# Tuning a nanobody against ribonuclease VapC

The target is ribonuclease VapC from a Betaproteobacteria bacterium: MPGELVVDSGFLIGLFDETDPLHSRCRDFLRDYRGRFLTTEAVLTEALALLSHVQQSRCLDWLGDAAQAGLLIVDREPVDFRAVEKLARKYADQPMDFADASVVLLAHRSGIREILTADRRDFAVYRISGRTRFIDILAGDQ

The starting nanobody, numbered sequentially along its chain, is: EVQLVESGGGVVQPGGSLRLSCVASRIDIRLNIVAWYRQTPGNQRDWLATIDFEGITTYADSVKGRFTVSRDNAKNTVYLQMNSLRPEDTALYYCRDLNTLYWGQGTLVTVSS

Backbone model:
Amino acid sequence: MPGELVVDSGFLIGLFDETDPLHSRCRDFLRDYRGRFLTTEAVLTEALALLSHVQQSRCLDWLGDAAQAGLLIVDREPVDFRAVEKLARKYADQPMDFADASVVLLAHRSGIREILTADRRDFAVYRISGRTRFIDILAGDQ
Amino acid sequence: EVQLVESGGGVVQPGGSLRLSCVASRIDIRLNIVAWYRQTPGNQRDWLATIDFEGITTYADSVKGRFTVSRDNAKNTVYLQMNSLRPEDTALYYCRDLNTLYWGQGTLVTVSS
């Protein structure tokens, strides 16, 4: 298991929505993982917007504790909008939302390739830098 | 299924001491990040202290120097040692393993003369 990995909104939704098809897998991963999670504010915004009011409250409670304890690290770099625009042009045939772009840029800056994502098809296509691929942790290949 | 159980609460006079215990069922918490909280009626839970998987401890200013978190590897247990207790420390105390999403029932600490 890597010591740090990147998290997209699908993992957070899977954790806090008990009806999500990935709920059991996300819960079991969190239980067994010994390391840190990295993410972006764009990911957090997207995940919270897709959760119910009760789920949002539980998620925010956990996010606050995880951040305080150093389990979760939220990227503090200002958004590089020109880099986002370049990614959007590169993936015009597989449109990348803003949260996805933020994850790709975080992976590039951090050098971390490992990702917890529910969007396995899109992240199999996206590249961190040149030909550098994401490693899909929930796929069981890693 | 996985549960953290707090114990060791009780009634104590001001200036007294208590040691709270946090025991996990079905998981080994010796390598987890465990945090202690307290809550009074009508208020949000307050974070008190954390011990991480490397054994590094951190504390809220309100309890620093009076409370100590520790881990007993042999017993799969995290402790909160509370010294120099004050009436304002009266609360329901919880431990939380941040690798799970669950809260326990807590253990009540009452500090009164």

All structures and changes in binding here come from computation, not measurement.

## The CDR loops and the target's surface

What happens if the binder swaps N to K at position 32 in CDR1 and N to F at position 99 in CDR3?

Prediction: a large loss. No reliable pose emerges. Binder N32 normally hydrogen-bonds to target R34, and binder N99 to the backbone of target L30 and Y33. Lysine may be repelled by that arginine and phenylalanine's ring cannot replace those bonds, so either swap could be responsible.

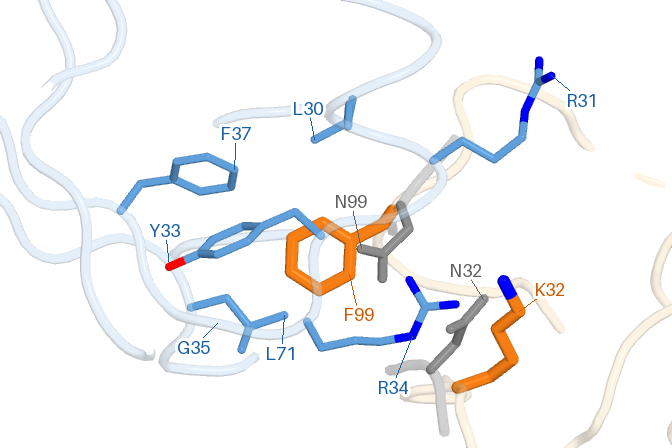
Binder N to F at 99 and N to K at 32 near target L30, R31, Y33 and R34, with old side chains gray, new ones orange and target residues blue. These views use one predicted model apiece and draw its polar contacts as dashes; the text follows the consensus of the predictions, so the two can differ.

What about N to Q at position 32, T to Y at position 50 in CDR2, and L to F at position 101 in CDR3?

Prediction: essentially no change. Binder Q32 bonds to the backbone of target R31 instead of to R34, and binder Y50 reaches target D65 and Q68. Binder F101 keeps target F16, L30 and W62 but loses L15. Gains and losses may cancel, and the starting design remains the parent sequence.

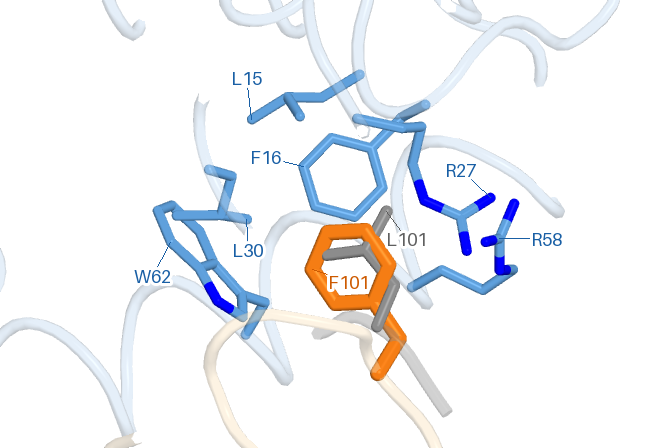
Binder L to F at 101 near target F16, L30 and W62.

How does CDR3 respond to L to Q at position 98, N to D at position 99 and L to M at position 101?

Prediction: the variant ranks far worse. It finds no dependable pose. Aspartate lacks the hydrogen-bond donor that binder N99 offers the target's backbone, a plausible cause, but the leucines lying against target D65 and W62 change too.

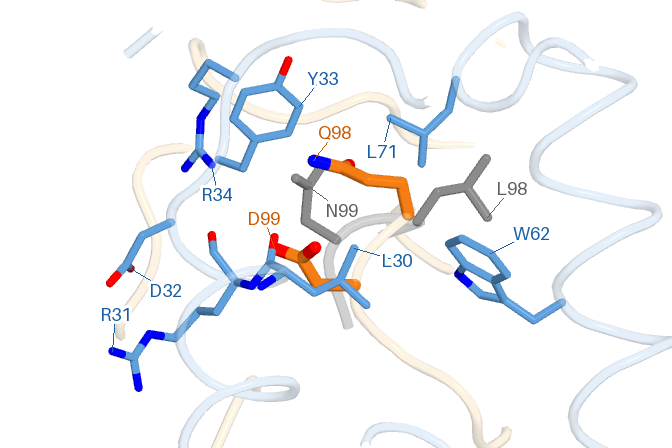
Binder L to Q at 98 and N to D at 99 near target L30, R31 and W62.

What do T to Y at position 50 and F to Y at position 53 do in CDR2?

Prediction: the ranking holds level. Binder T50 only grazes target A69, whereas Y50 rests on it and bonds to its backbone. Binder Y53 meets target R34, where phenylalanine had no lasting contact. The added contacts bring no evident benefit.

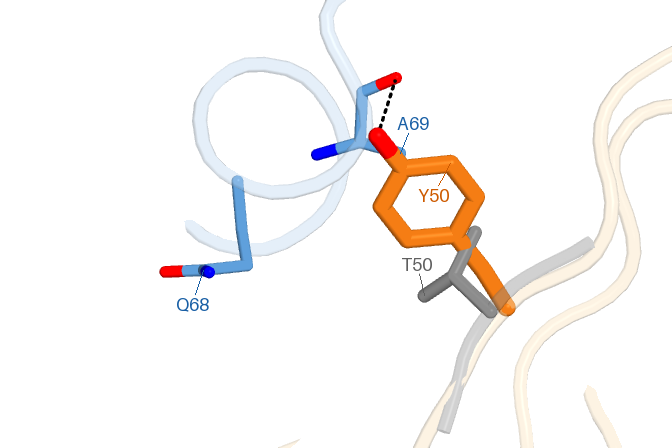
Binder T to Y at 50 near target Q68 and A69.

And I to Y at position 27 in CDR1, with T to S at position 100 in CDR3?

Prediction: neither gain nor loss. Binder Y27 gives up isoleucine's contact with target R31, while S100, like threonine, just brushes target L30 and W62. Both positions appear peripheral.

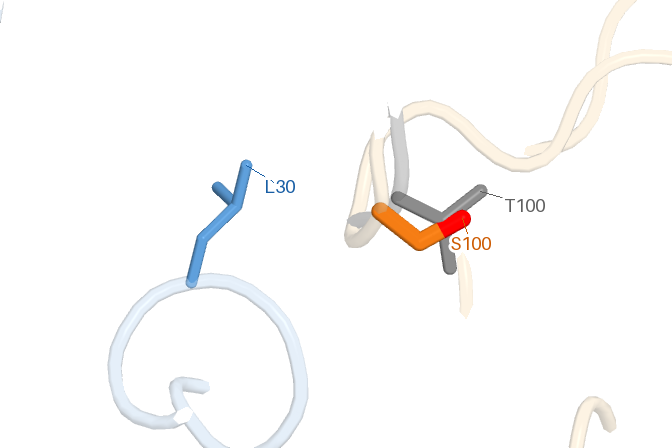
Binder T to S at 100 near target L30.

What follows from D to I at position 28 and N to Q at position 32, both in CDR1?

Prediction: binding is expected to weaken sharply. The complex has no convincing arrangement. Binder Q32 was tolerated earlier, so suspicion falls on I28. Binder D28 scarcely meets target R34, however, and the contacts do not explain the loss.

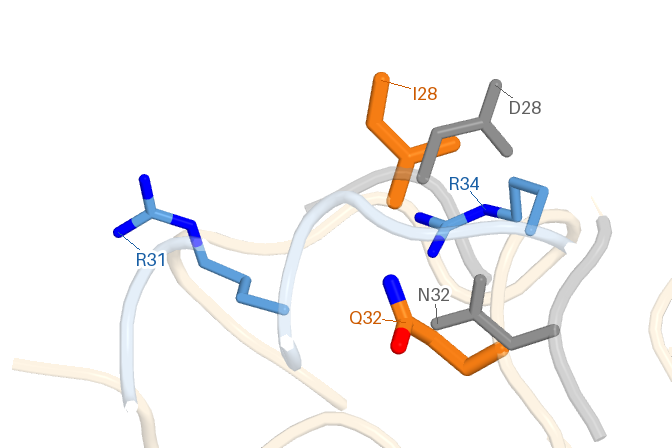
Binder N to Q at 32 and D to I at 28 near target R31 and R34.

## CDR1, CDR3 and the region around target W62

Suppose the swaps are L to R at position 31 in CDR1 and R to K at position 96 in CDR3?

Prediction: about the same rank. Binder K96 preserves the positive charge and the salt bridges to target D61 and D65, though not the packing against W62. Binder position 31, previously marginal, gains a backbone hydrogen bond to target R34.

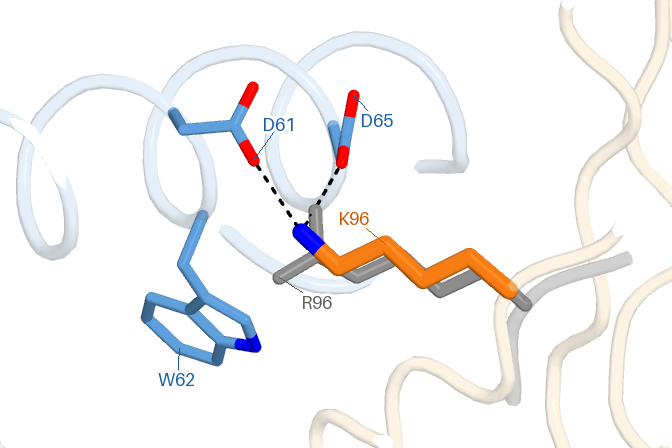
Binder R to K at 96 near target D61, W62 and D65.

How about L to I at position 31 with L to F at position 101?

Prediction: little difference. Binder I31 stays clear of the target, and binder N32 loses its bond to target R34. Binder F101 covers the same patch as leucine, target L15, F16, L30 and W62, suggesting room for a hydrophobic ring.

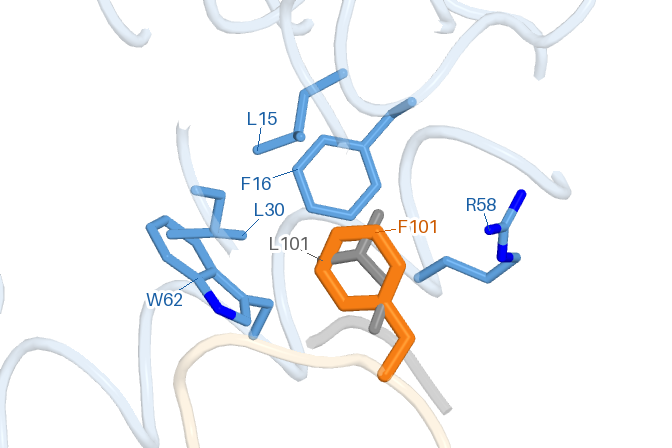
Binder L to F at 101 near target L15, F16, L30 and W62.

What comes of I to R at position 27, D to Q at position 28 and L to I at position 98?

Prediction: no appreciable shift. Binder R27 and Q28 make no lasting contact, so the aspartate at 28 seems dispensable. Binder I98 keeps leucine's backbone bond to target W62 and packing against D65, and adds target A66.

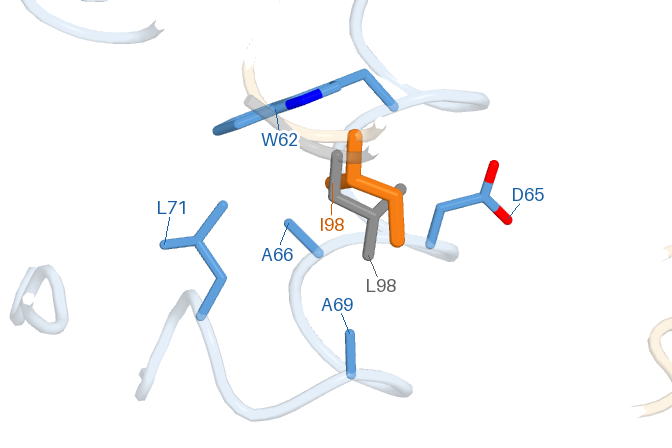
Binder L to I at 98 near target W62, D65 and A66.

What if L to R at position 31 and R to K at position 96 are joined by L to R at position 101?

Prediction: a steep loss. No trustworthy pose remains. The first two swaps were neutral together, which singles out binder R101. Placing a charge against hydrophobic target L15, F16, L30 and W62 is probably costly.

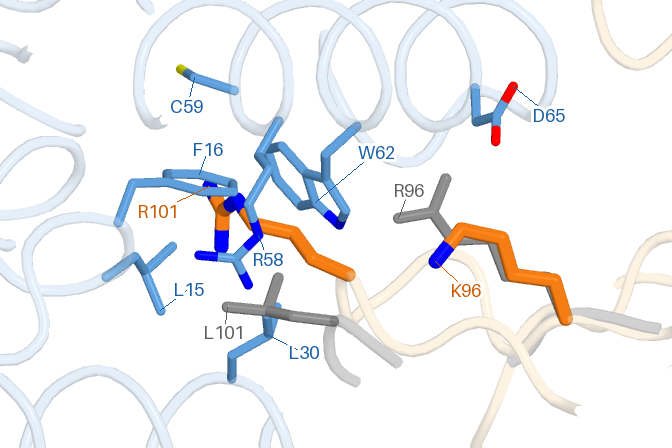
Binder L to R at 101 and R to K at 96, overlaid on the parent's pose, near target F16, L30, W62 and D65.

How do L to F at position 31 and R to F at position 96 fare?

Prediction: the variant ranks worse. Binder F31, like leucine, only skims target R34. Binder F96 forfeits the salt bridges to target D61 and D65 and hardly reaches W62. That loss may go uncompensated, despite new CDR3 contacts with target R27.

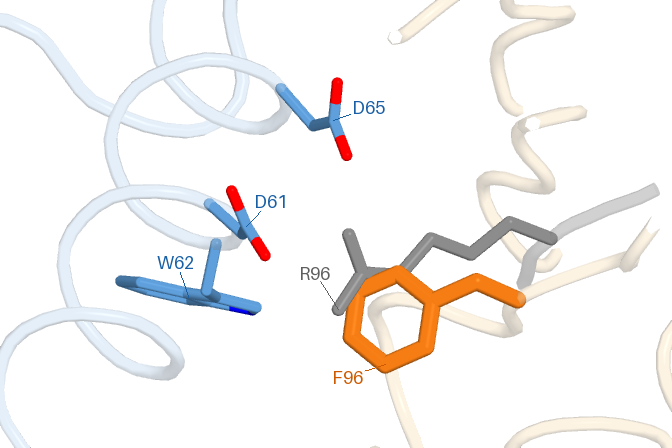
Binder R to F at 96 near target D61, W62 and D65.

What about L to Q at position 31, R to H at position 96 and L to A at position 101?

Prediction: much weaker modelled binding. The binder settles into no clear pose. Alanine is probably too small to cover the hydrophobic patch beneath binder L101, and histidine is mostly uncharged beside the target's aspartates. The effects cannot be separated.

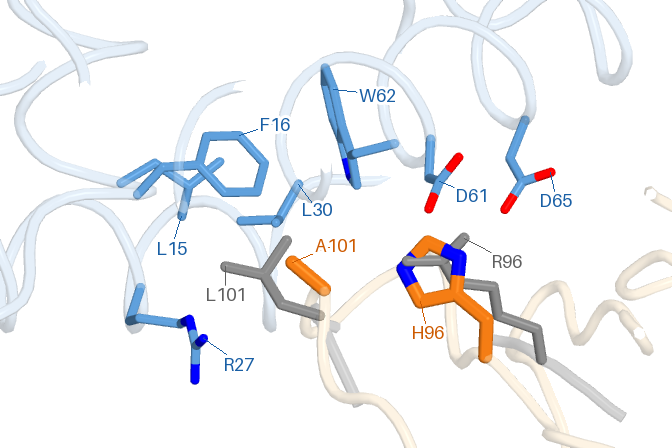
Binder L to A at 101 and R to H at 96 near target F16, L30, D61 and W62.

## CDR2 and its neighbours

What results from L to M at position 31, T to Y at position 50 and R to Y at position 96?

Prediction: a gain, and this variant becomes the parent sequence. Binder M31, unlike leucine, lies against target R34 and makes a backbone bond to it. Binder Y50 bonds to target D65 and spreads over D65, Q68 and A69. Binder Y96 loses the salt bridges, which are therefore not essential. Y50 was neutral in earlier combinations, so credit belongs to the set.

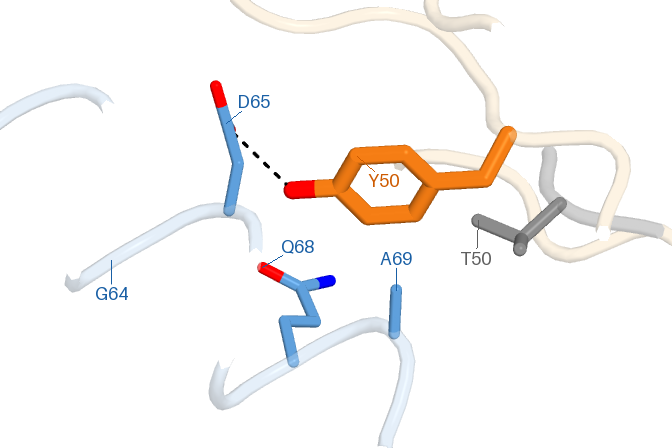
Binder T to Y at 50 near target D65, Q68 and A69.

From this parent, what do Y to D at position 50 and N to S at position 99 do?

Prediction: the variant ranks far worse. Its pose is no longer credible. Binder D50 replaces the ring with a negative charge near target D65, and S99 may be too short for asparagine's bonds to the backbone of target L30 and Y33. Either could explain it.

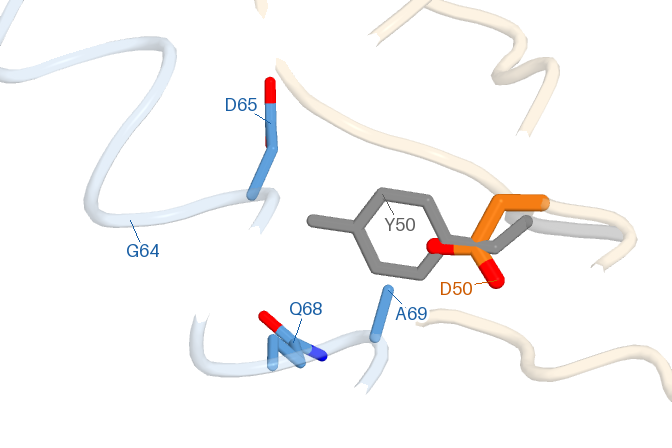
Binder Y to D at 50, overlaid on the parent's pose, near target D65, Q68 and A69.

And N to Q at position 32 together with F to Y at position 53?

Prediction: a large gain, giving a new parent sequence. Binder Q32 trades target R34 for the backbone of target R31. Where phenylalanine only grazed target R34, binder Y53 packs against R34 and G35, makes a backbone bond to R34, and bonds to the backbone of target Y33 and G35, presumably through its hydroxyl. Each swap appeared earlier in a neutral variant, so the benefit may depend on their pairing or on this parent.

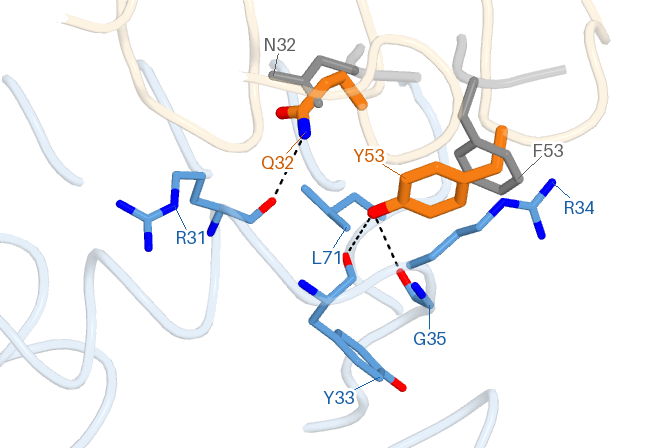
Binder F to Y at 53 and N to Q at 32 near target R31, Y33, R34 and G35.

What happens with I to F at position 33 in CDR1 and Y to W at position 53?

Prediction: this pair is predicted to weaken binding. Binder F33 keeps target L71 and adds A69. Binder W53 rests on target R34 and L71 but loses tyrosine's hydrogen bonds, and binder Q32 lets go of target R31. Extra bulk seems a poor substitute for those bonds.

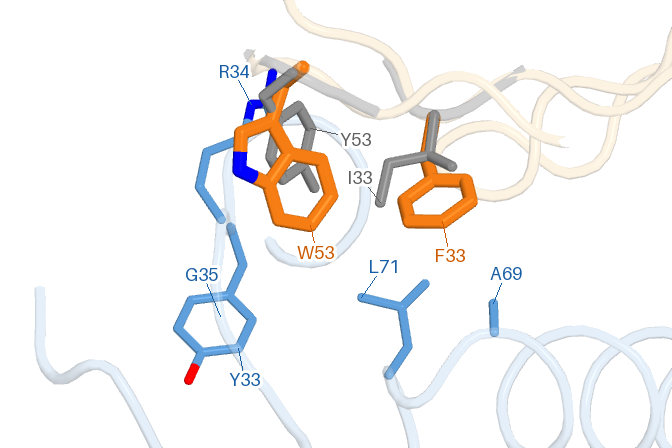
Binder Y to W at 53 and I to F at 33, with the old binder overlaid on the new pose, near target R34, G35 and L71.

What about E to D at position 54 in CDR2, with L to F at position 101?

Prediction: the variant ranks better and is carried forward. Binder D54 forms a salt bridge with target R34, which glutamate hardly reached. Binder F101 keeps target F16, R27 and W62 and restores contact with L30. F101 was in neutral variants earlier, hinting that D54 matters, but neither swap is tested alone.

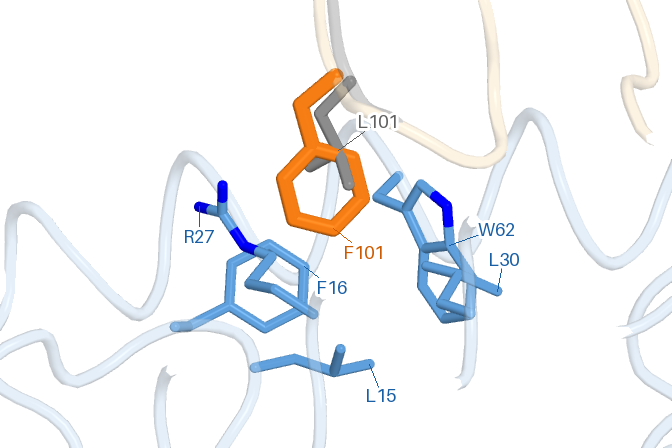
Binder L to F at 101 near target F16, R27, L30 and W62.

## The whole interface

This variant is the best overall and ranks far better than the start, with a confidently predicted interface. It carries M31, Q32, Y50, Y53, D54, Y96 and F101.

Its sequence is: EVQLVESGGGVVQPGGSLRLSCVASRIDIRMQIVAWYRQTPGNQRDWLAYIDYDGITTYADSVKGRFTVSRDNAKNTVYLQMNSLRPEDTALYYCYDLNTFYWGQGTLVTVSS

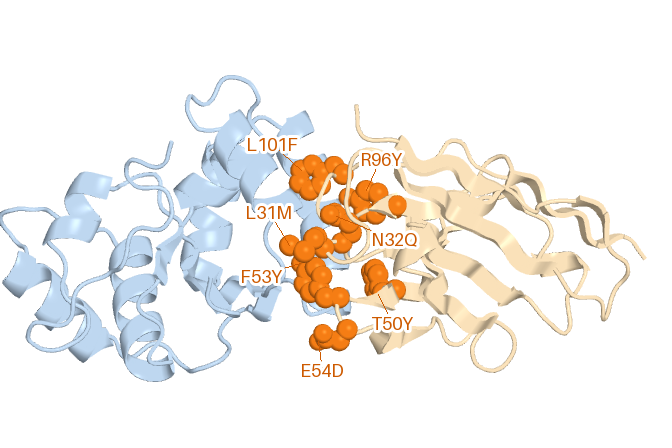
The final complex, target pale blue and binder pale orange, with side chains that differ from the start as orange spheres.

The predictions favor leucine or phenylalanine at binder position 101, against target F16, L30 and W62, beside leucine or isoleucine at 98 and asparagine at 99 for bonding to the target's backbone. Along the target's R31 to G35 stretch, they favor binder M31, Q32, Y53 and D54 together, combining packing, hydrogen bonds to backbone and a salt bridge to R34. Binder Y50, with framework Y37 and W47, covers the target helix at D65, Q68 and A69. Binder positions 27 and 100 look tolerant, and 96 need not be charged.

The clearest thing to avoid is arginine at binder position 101. Alanine there, any replacement of N99, isoleucine at 28, aspartate at 50 and tryptophan at 53 also accompany predicted losses, though always alongside other swaps.